Substitutions in a minibinder against a DUF6968 protein

The target is a DUF6968 domain-containing protein from Gemmatimonadota.

Target sequence: MDGAMSYVASVDLVAIDQAGKEVPVVFRVGAPEKVSSEEWRCHVSLDGLQEGLGFIHGADSMQALSLALGLAVTLLREFVARGGRLLYAGEQNKPLDESEWPLESYFGWLGDSPRAT

Starting binder sequence: QSLSEQLIAKMRRAFDDQLSKGPTTLKGVRMVRAPIEYAFAAGMIIAKQRGLPTDEAERLYAEAMERVQRMLEALQ

Co-folded model of the target and the binder:
Amino acid sequence: MDGAMSYVASVDLVAIDQAGKEVPVVFRVGAPEKVSSEEWRCHVSLDGLQEGLGFIHGADSMQALSLALGLAVTLLREFVARGGRLLYAGEQNKPLDESEWPLESYFGWLGDSPRAT
Amino acid sequence: QSLSEQLIAKMRRAFDDQLSKGPTTLKGVRMVRAPIEYAFAAGMIIAKQRGLPTDEAERLYAEAMERVQRMLEALQ
Repeated sequence: MDGAMSYVASVDLVAIDQAGKEVPVVFRVGAPEKVSSEEWRCHVSLDGLQEGLGFIHGADSMQALSLALGLAVTLLREFVARGGRLLYAGEQNKPLDESEWPLESYFGWLGDSPRAT
Repeated sequence: QSLSEQLIAKMRRAFDDQLSKGPTTLKGVRMVRAPIEYAFAAGMIIAKQRGLPTDEAERLYAEAMERVQRMLEALQ
């Protein structure tokens, strides 16, 4: 089976922890899939940061997608909260205003913002 | 409040928020169950990453899922 996973959105990142260790990270989300008359699932990956996330389930396609993205955002926010930084992959030699991946510009409107002060 | 206690409180709040909706249909119960399962998955991953014990989180999840199961049984 030529079974490359199909994704609807993807971004390649480098995660730099507080100690300066760099790890490539691939953040991808798939199209929601119907698994039964009342259950959907949506694939999400953060390979490099957290392996094996897999399918997140929901009662409809919107909920499955929302929760899958929510899981990834939660884990990315946790990494940043621990002193981590996220950059676009392959842009480490560029100025930070070009290379830093702006997590909250993508998702800062999804509630639970870490900017409480 | 310890880091472990903060995580547990966050999970408990998420579970209680969903359970308080009191769904009266099978679809409504499934709409409540999915975010509870998501919150547990996120909490377990964070606990592992931070080296925190997971037994209280697992107990809270089991309690929440027992309540979901009772809702399903009441509707069938």

Every structure described here, like every gain, loss and tie, is a computed estimate and not a measurement.

1. True or false: would changing the binder's Ala34 to Val outperform the starting design? False, it is predicted to bind far worse. Ala34, in helix 2, only grazes the target's His57, Gly58, Gln63 and Leu67. With Val there is no reliable model of the complex, so no new contacts can be read. The site may be too tight for a branched side chain. The starting design remains the incumbent.

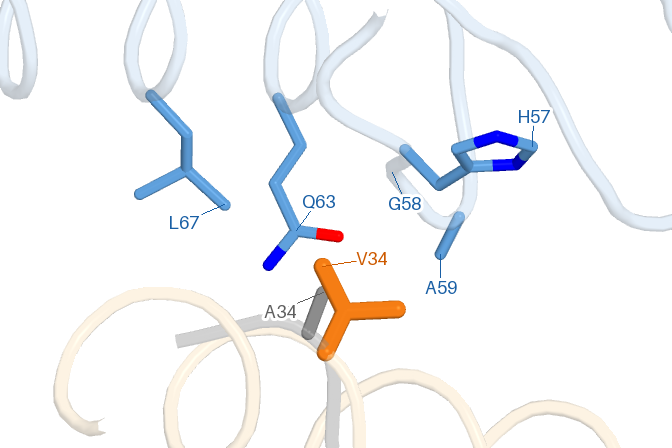
Binder Ala34 to Val, with the old side chain in gray, the new one in orange, and target His57, Gly58, Ala59, Gln63 and Leu67 in blue. Dashes in these pictures mark polar contacts in a single prediction; the text follows the consensus of the predictions, so the two can differ.

2. Is a binder with both Ala34 to Val and Gln49 to Tyr going to bind worse? Yes, far worse than the incumbent, by prediction. Gln49, further along helix 2, hydrogen bonds to target Gln50 before the change, but the variant cannot be placed on the target with confidence. Since Val34 alone causes the same trouble, this step says little about Tyr49.

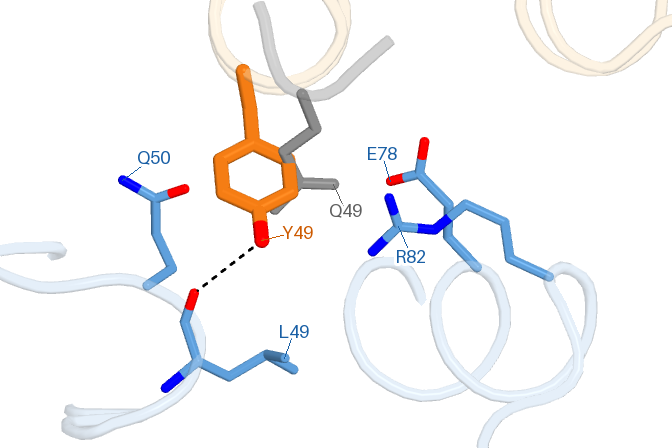
Binder Gln49 to Tyr, shown with target Leu49, Gln50, Glu78 and Arg82.

3. Is the binder's Ala41 to Lys a gain, a loss or neutral for binding? A predicted gain. Ala41, in helix 2, has no lasting contact with the target, whereas Lys hydrogen bonds to the backbone of target Leu53 and lies against Ile56 and Leu71. Lysine probably suits the site because its long carbon chain can cover hydrophobic residues while its amine reaches a backbone oxygen. This variant becomes the incumbent.

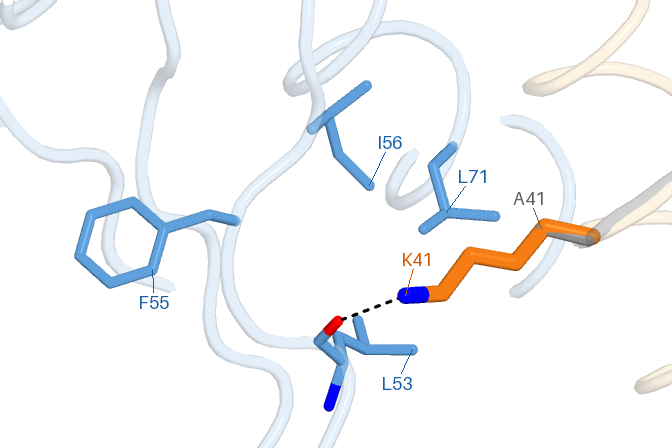
Binder Ala41 to Lys, shown with target Leu53, Phe55, Ile56 and Leu71.

4. If we change the binder's Ala34 to Leu and Lys41 to Arg, do we lose affinity? Yes, predicted affinity falls steeply. No dependable bound structure emerges, so it is unknown whether Arg could keep the lysine's contacts with target Leu53, Ile56 and Leu71. Crowding at position 34 would fit the results with Val, but neither substitution is tested alone.

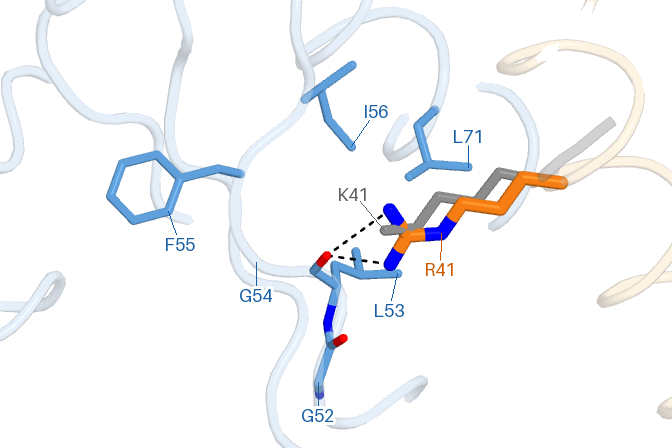
Binder Lys41 to Arg, shown with the target stretch from Gly52 to Ile56 and with Leu71.

5. True or false: would the binder's Tyr38 to Met outperform the incumbent? True, and the predicted margin is large. Tyr38, in helix 2, rests on target Leu67, Gly70 and Leu71 and hydrogen bonds to Thr74 and the Gly70 backbone. Met gives up those bonds, keeps Leu67 and Leu71, and reaches Ile56. Binder Lys41 also settles against target Leu53, and binder Gln49 adds a hydrogen bond to target Arg82. A flexible nonpolar side chain seems to fit this patch well enough to outweigh the lost bonds. Met38 joins Lys41 in the incumbent.

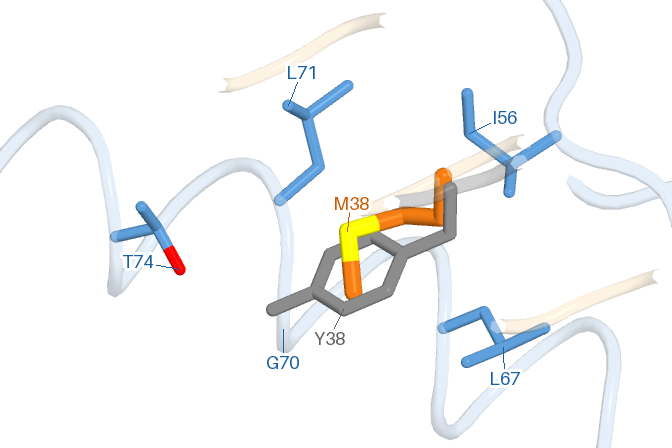
Binder Tyr38 to Met, shown with target Ile56, Leu67, Gly70, Leu71 and Thr74.

6. Is the binder going to bind worse with Lys27 to His? No, it is predicted to bind about equally. Lys27, early in helix 2, has no regular partner at this stage, while His leans on target Ala59. That small addition apparently counts for little, and Lys27 stays.

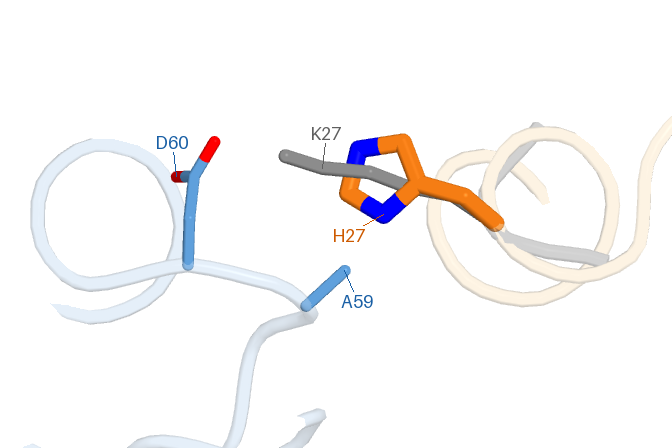
Binder Lys27 to His, shown with target Ala59 and Asp60.

7. Should the binder's Ser4 to Gln be labelled a gain, a loss or neutral? Neutral, according to the prediction. Position 4 lies in helix 1, and neither polar side chain engages the target from there. The incumbent is unchanged.

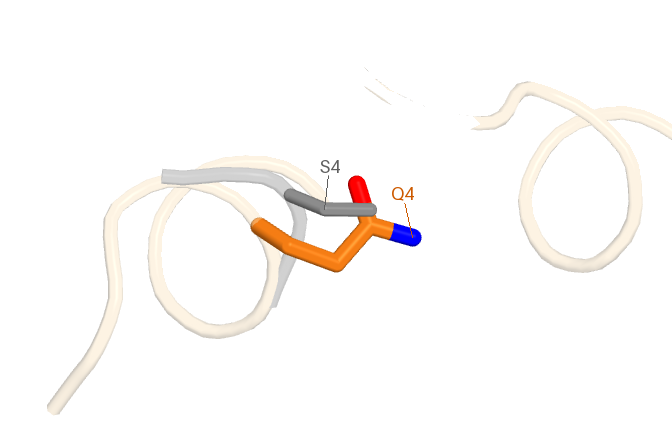
Binder Ser4 to Gln, with no target residue near enough to be drawn.

8. Do we lose affinity if we change the binder's Ala42 to Trp and Ile46 to Leu? Yes, computed affinity drops sharply. In helix 2, Ala42 just brushes target Leu71, Thr74 and Leu75, and Ile46 rests against Glu78. Trp presses on Leu71 and Thr74, but Leu46 loses touch with the target, and the hydrogen bond from binder Gln49 to target Arg82 disappears. The large ring may prop this part of the helix away from the target, though the blame cannot be divided between the substitutions.

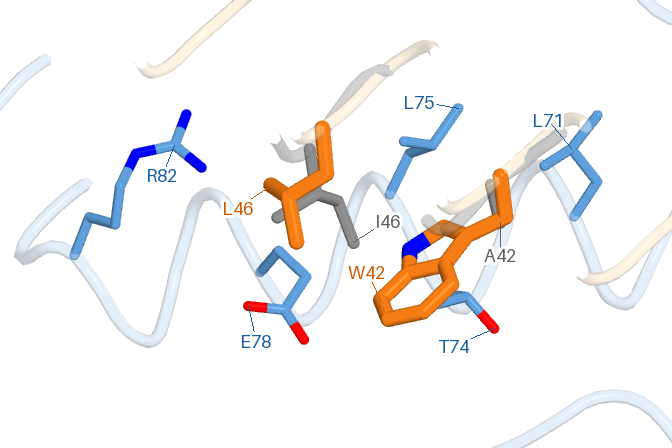
Binder Ala42 to Trp and Ile46 to Leu, shown with target Leu71, Thr74, Leu75, Glu78 and Arg82.

9. True or false: would the binder's Arg30 to Glu beat the incumbent? False, the two are predicted to tie. Arg30, in helix 2, lies against target Glu38 and forms a salt bridge with it. Glu loses that bridge, sits near the like charge of target Glu39 and touches Ala59. Meanwhile binder Leu26 meets target Glu38, and binder Lys27 meets target Ala59 and Asp60, which may offset the less favorable charge. Arg30 is retained.

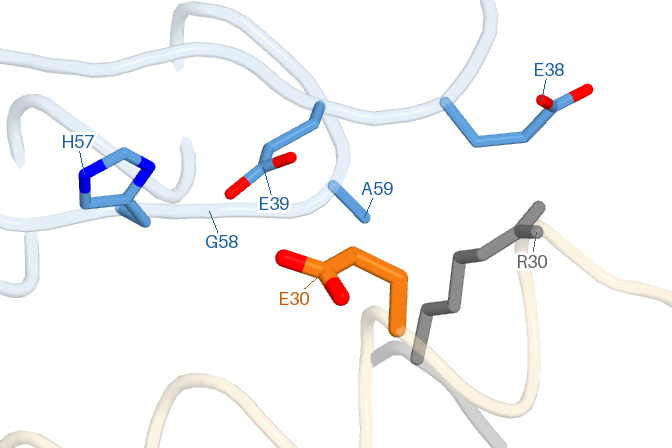
Binder Arg30 to Glu, shown with target Glu38, Glu39, His57, Gly58 and Ala59.

10. Is a binder carrying Asp17 to Lys and Gln49 to Phe going to bind worse? Yes, its modelled binding is worse. Position 17, in helix 1, holds no contact in either form. Gln49 hydrogen bonds to target Gln50 and Arg82, whereas the Phe ring can only lie against them. Losing those polar bonds is a plausible cause, although the charge reversal at position 17 cannot be ruled out.

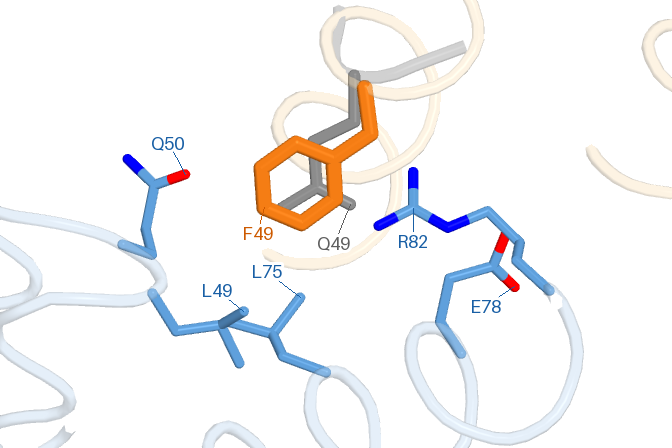
Binder Gln49 to Phe, shown with target Leu49, Gln50, Leu75, Glu78 and Arg82.

11. Does the binder's Ala42 to Val count as a gain, a loss or neutral? A predicted loss. Val makes fuller contact with target Leu71, Thr74 and Leu75, which Ala only skims, so the contacts alone do not explain the result. The extra bulk may disturb the seating of the helix, and valine is also less comfortable in helices than alanine.

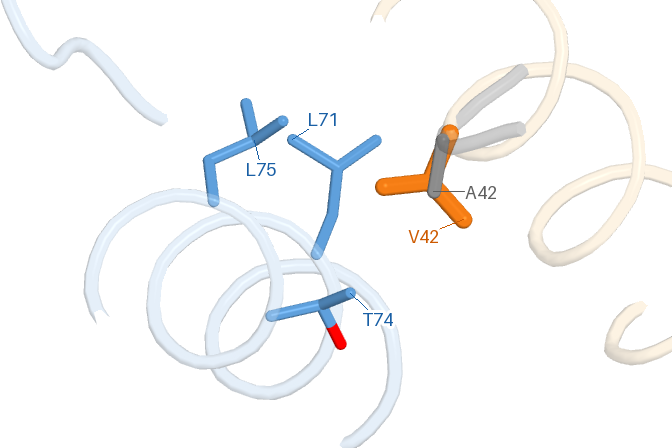
Binder Ala42 to Val, shown with target Leu71, Thr74 and Leu75.

12. If we change the binder's Leu26 to Pro, do we lose affinity? No, predicted affinity is about the same. Leu26 has a glancing contact with target Glu38, and Pro has none that persists. Proline often disrupts helices, but it is probably tolerated here because it sits near the start of helix 2. The incumbent keeps Leu26.

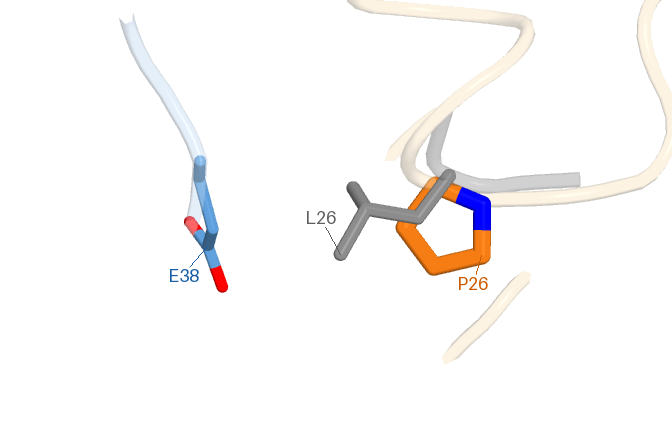
Binder Leu26 to Pro, shown with target Glu38.

13. True or false: would the binder's Asp17 to Glu outperform the incumbent? False, the prediction is a tie. The substitution lengthens a helix 1 side chain while keeping its negative charge, and neither version makes a sustained contact with the target.

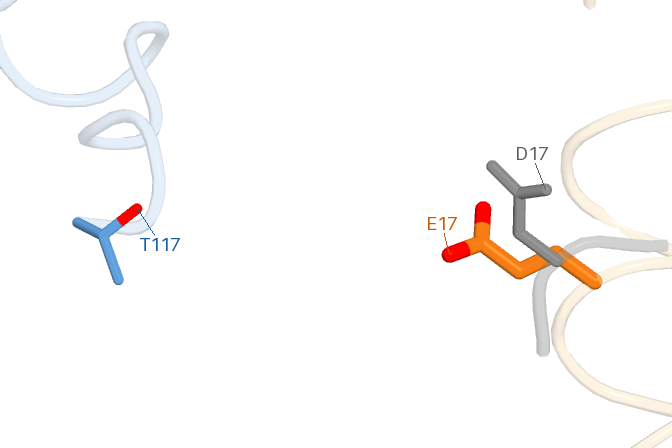
Binder Asp17 to Glu, shown with target Thr117.

14. Is the binder going to bind worse with Ala42 to Arg? Yes, it is expected to bind far worse. Arg lies against target Leu71 and Thr74, without the faint touch Ala has on Leu75, and finds no salt bridge. A long, charged side chain is probably costly in this close, largely nonpolar spot.

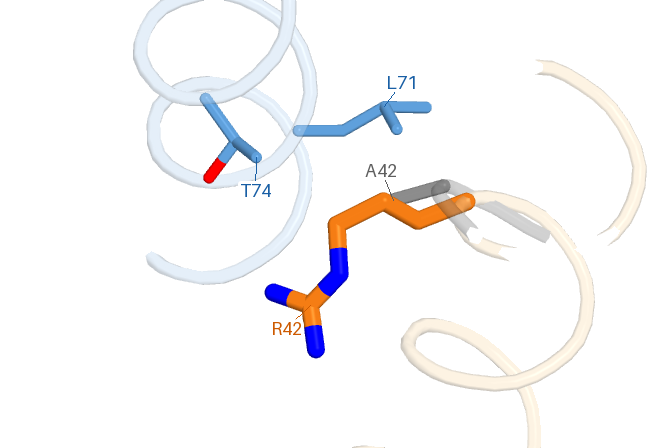
Binder Ala42 to Arg, shown with target Leu71 and Thr74.

15. Are the binder's Met38 to Trp and Ala42 to Leu together a gain, a loss or neutral? Neutral, as computed. Trp38 loses the methionine's contact with target Ile56, but covers Leu67, Gly70 and Leu71 and hydrogen bonds to the Leu67 backbone. Leu42 sits more fully than Ala on target Leu71, Thr74 and Leu75. Elsewhere, binder Pro35 and Ile46 part from target Leu67 and Glu78 respectively, and binder Gln49 loses its bond to Arg82. Gains and losses seem to cancel, so a larger residue at position 42 can be tolerated, at least in this pairing. Neither substitution is kept.

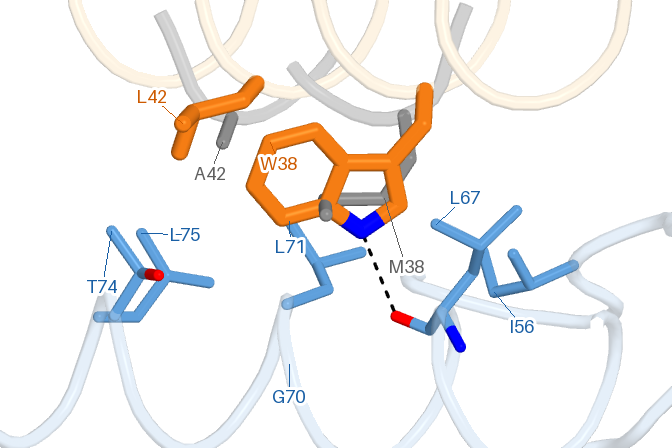
Binder Met38 to Trp and Ala42 to Leu, shown with target Ile56, Leu67, Gly70, Leu71, Thr74 and Leu75.

16. If we change the binder's Lys10 to Glu and Pro35 to Ala, do we lose affinity? No, we are predicted to gain it. Position 10, in helix 1, does not engage the target either way. Pro35, in helix 2, rests on target Leu67, while Ala only grazes Gln63 and Leu67. Binder Lys27 now meets target Asp60 in a salt bridge. Removing a proline may let helix 2 settle more favorably, but neither substitution is isolated. Both enter the incumbent.

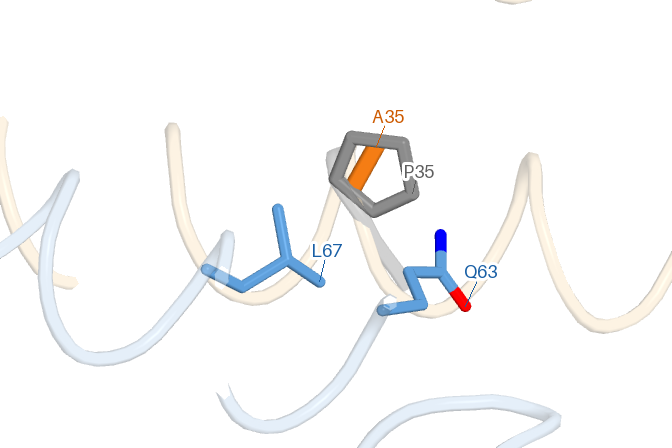
Binder Pro35 to Ala, shown with target Gln63 and Leu67.

17. True or false: would a binder with Arg13 to Lys and Phe40 to His outperform the incumbent? False, their predicted binding is about level. Neither position 13 in helix 1 nor position 40 in helix 2 holds on to the target before or after, which probably explains the tie. Both substitutions are set aside.

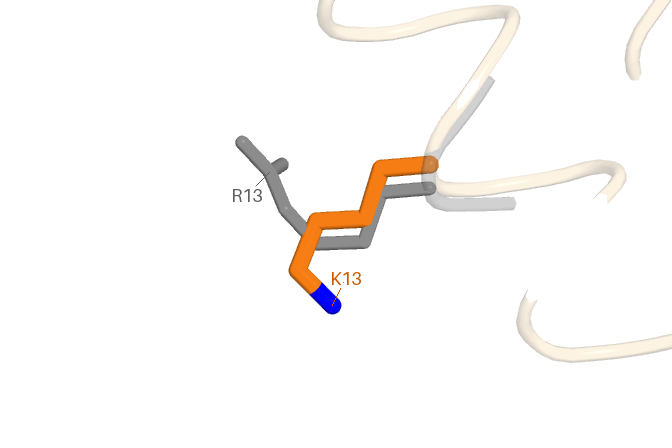
Binder Arg13 to Lys, with no target residue close enough to appear.

18. Is Lys27 to His, made in the present incumbent, going to weaken binding? No, modelled binding is about equal. This time binder Lys27 has a salt bridge with target Asp60 to lose. His replaces it with a hydrogen bond and touches both Ala59 and Asp60, while binder Ala34 closes on target Gly58. The exchange appears even, and Lys27 stays.

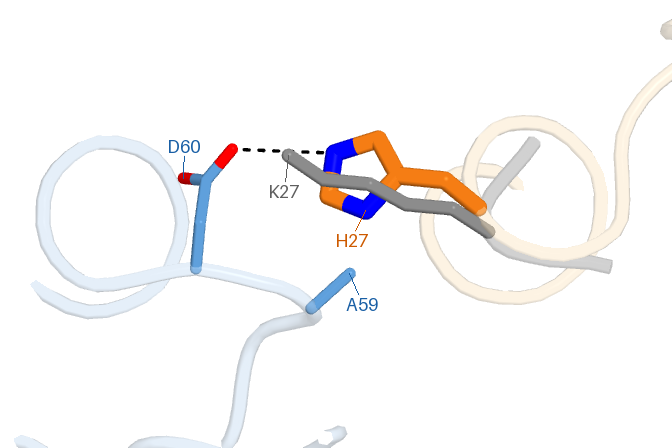
Binder Lys27 to His, shown beside target Ala59 and Asp60.

19. Is the binder's Met11 to Ile a gain, a loss or neutral for binding? Neutral, by prediction. One hydrophobic residue replaces another in helix 1, and neither has a stable contact with the target. The incumbent stands.

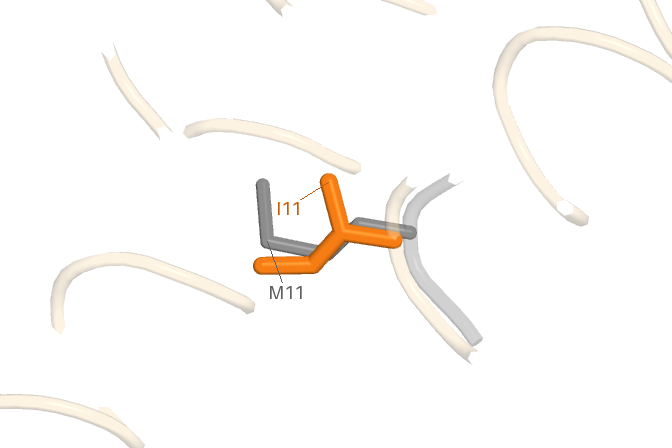
Binder Met11 to Ile, with no target residue within drawing range.

The best design overall comes from step 16. It carries Lys10 to Glu, Pro35 to Ala, Tyr38 to Met and Ala41 to Lys, and is predicted to bind far better than the start, with a confidently modelled interface.

Final binder sequence: QSLSEQLIAEMRRAFDDQLSKGPTTLKGVRMVRAAIEMAFKAGMIIAKQRGLPTDEAERLYAEAMERVQRMLEALQ

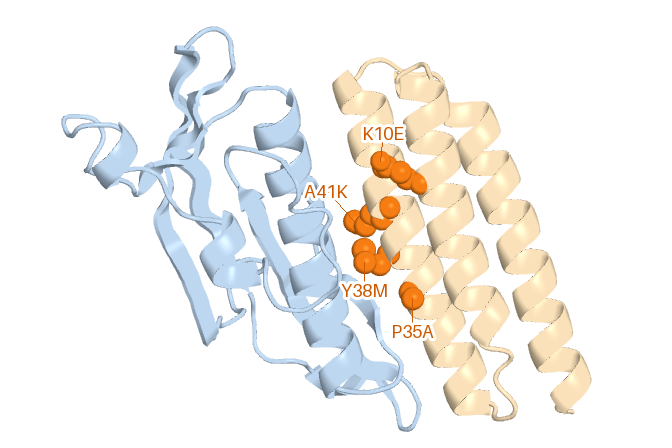
The whole final complex, with the target in pale blue, the binder in pale orange, and side chains that differ from the start as orange spheres.

What does this target want from a binder? The predictions favor an interface carried by helix 2 and centered on the target's hydrophobic Ile56, Leu67 and Leu71. At binder position 38 they prefer flexible, nonpolar Met to Tyr. At position 41 they prefer Lys to Ala, apparently because it both covers that patch and hydrogen bonds to the backbone of target Leu53.

Around this center, binder Met31 lies on target Ala59 and Gln63, Ile45 and Ile46 cover target Leu75, and Arg50 forms a salt bridge with target Glu78, although none of these binder residues is tested alone. A hydrogen bonding residue such as Gln seems preferable at binder position 49, facing target Gln50. The contacts with the target's acidic loop residues look more forgiving: Lys and His serve about equally at binder position 27, and even a charge reversal at position 30 gives a tie.

What the predictions mainly discourage is bulk where the helix runs close to the target. Every variant with a larger residue at binder position 34 fares far worse. Ala is also the safest choice at position 42, where Val and Arg lose, Trp loses as part of a pair, and Leu only ties alongside Trp38. Ala in place of Pro at position 35 is favored together with Glu10, while the substitutions made only in helix 1 leave predicted binding much as it is.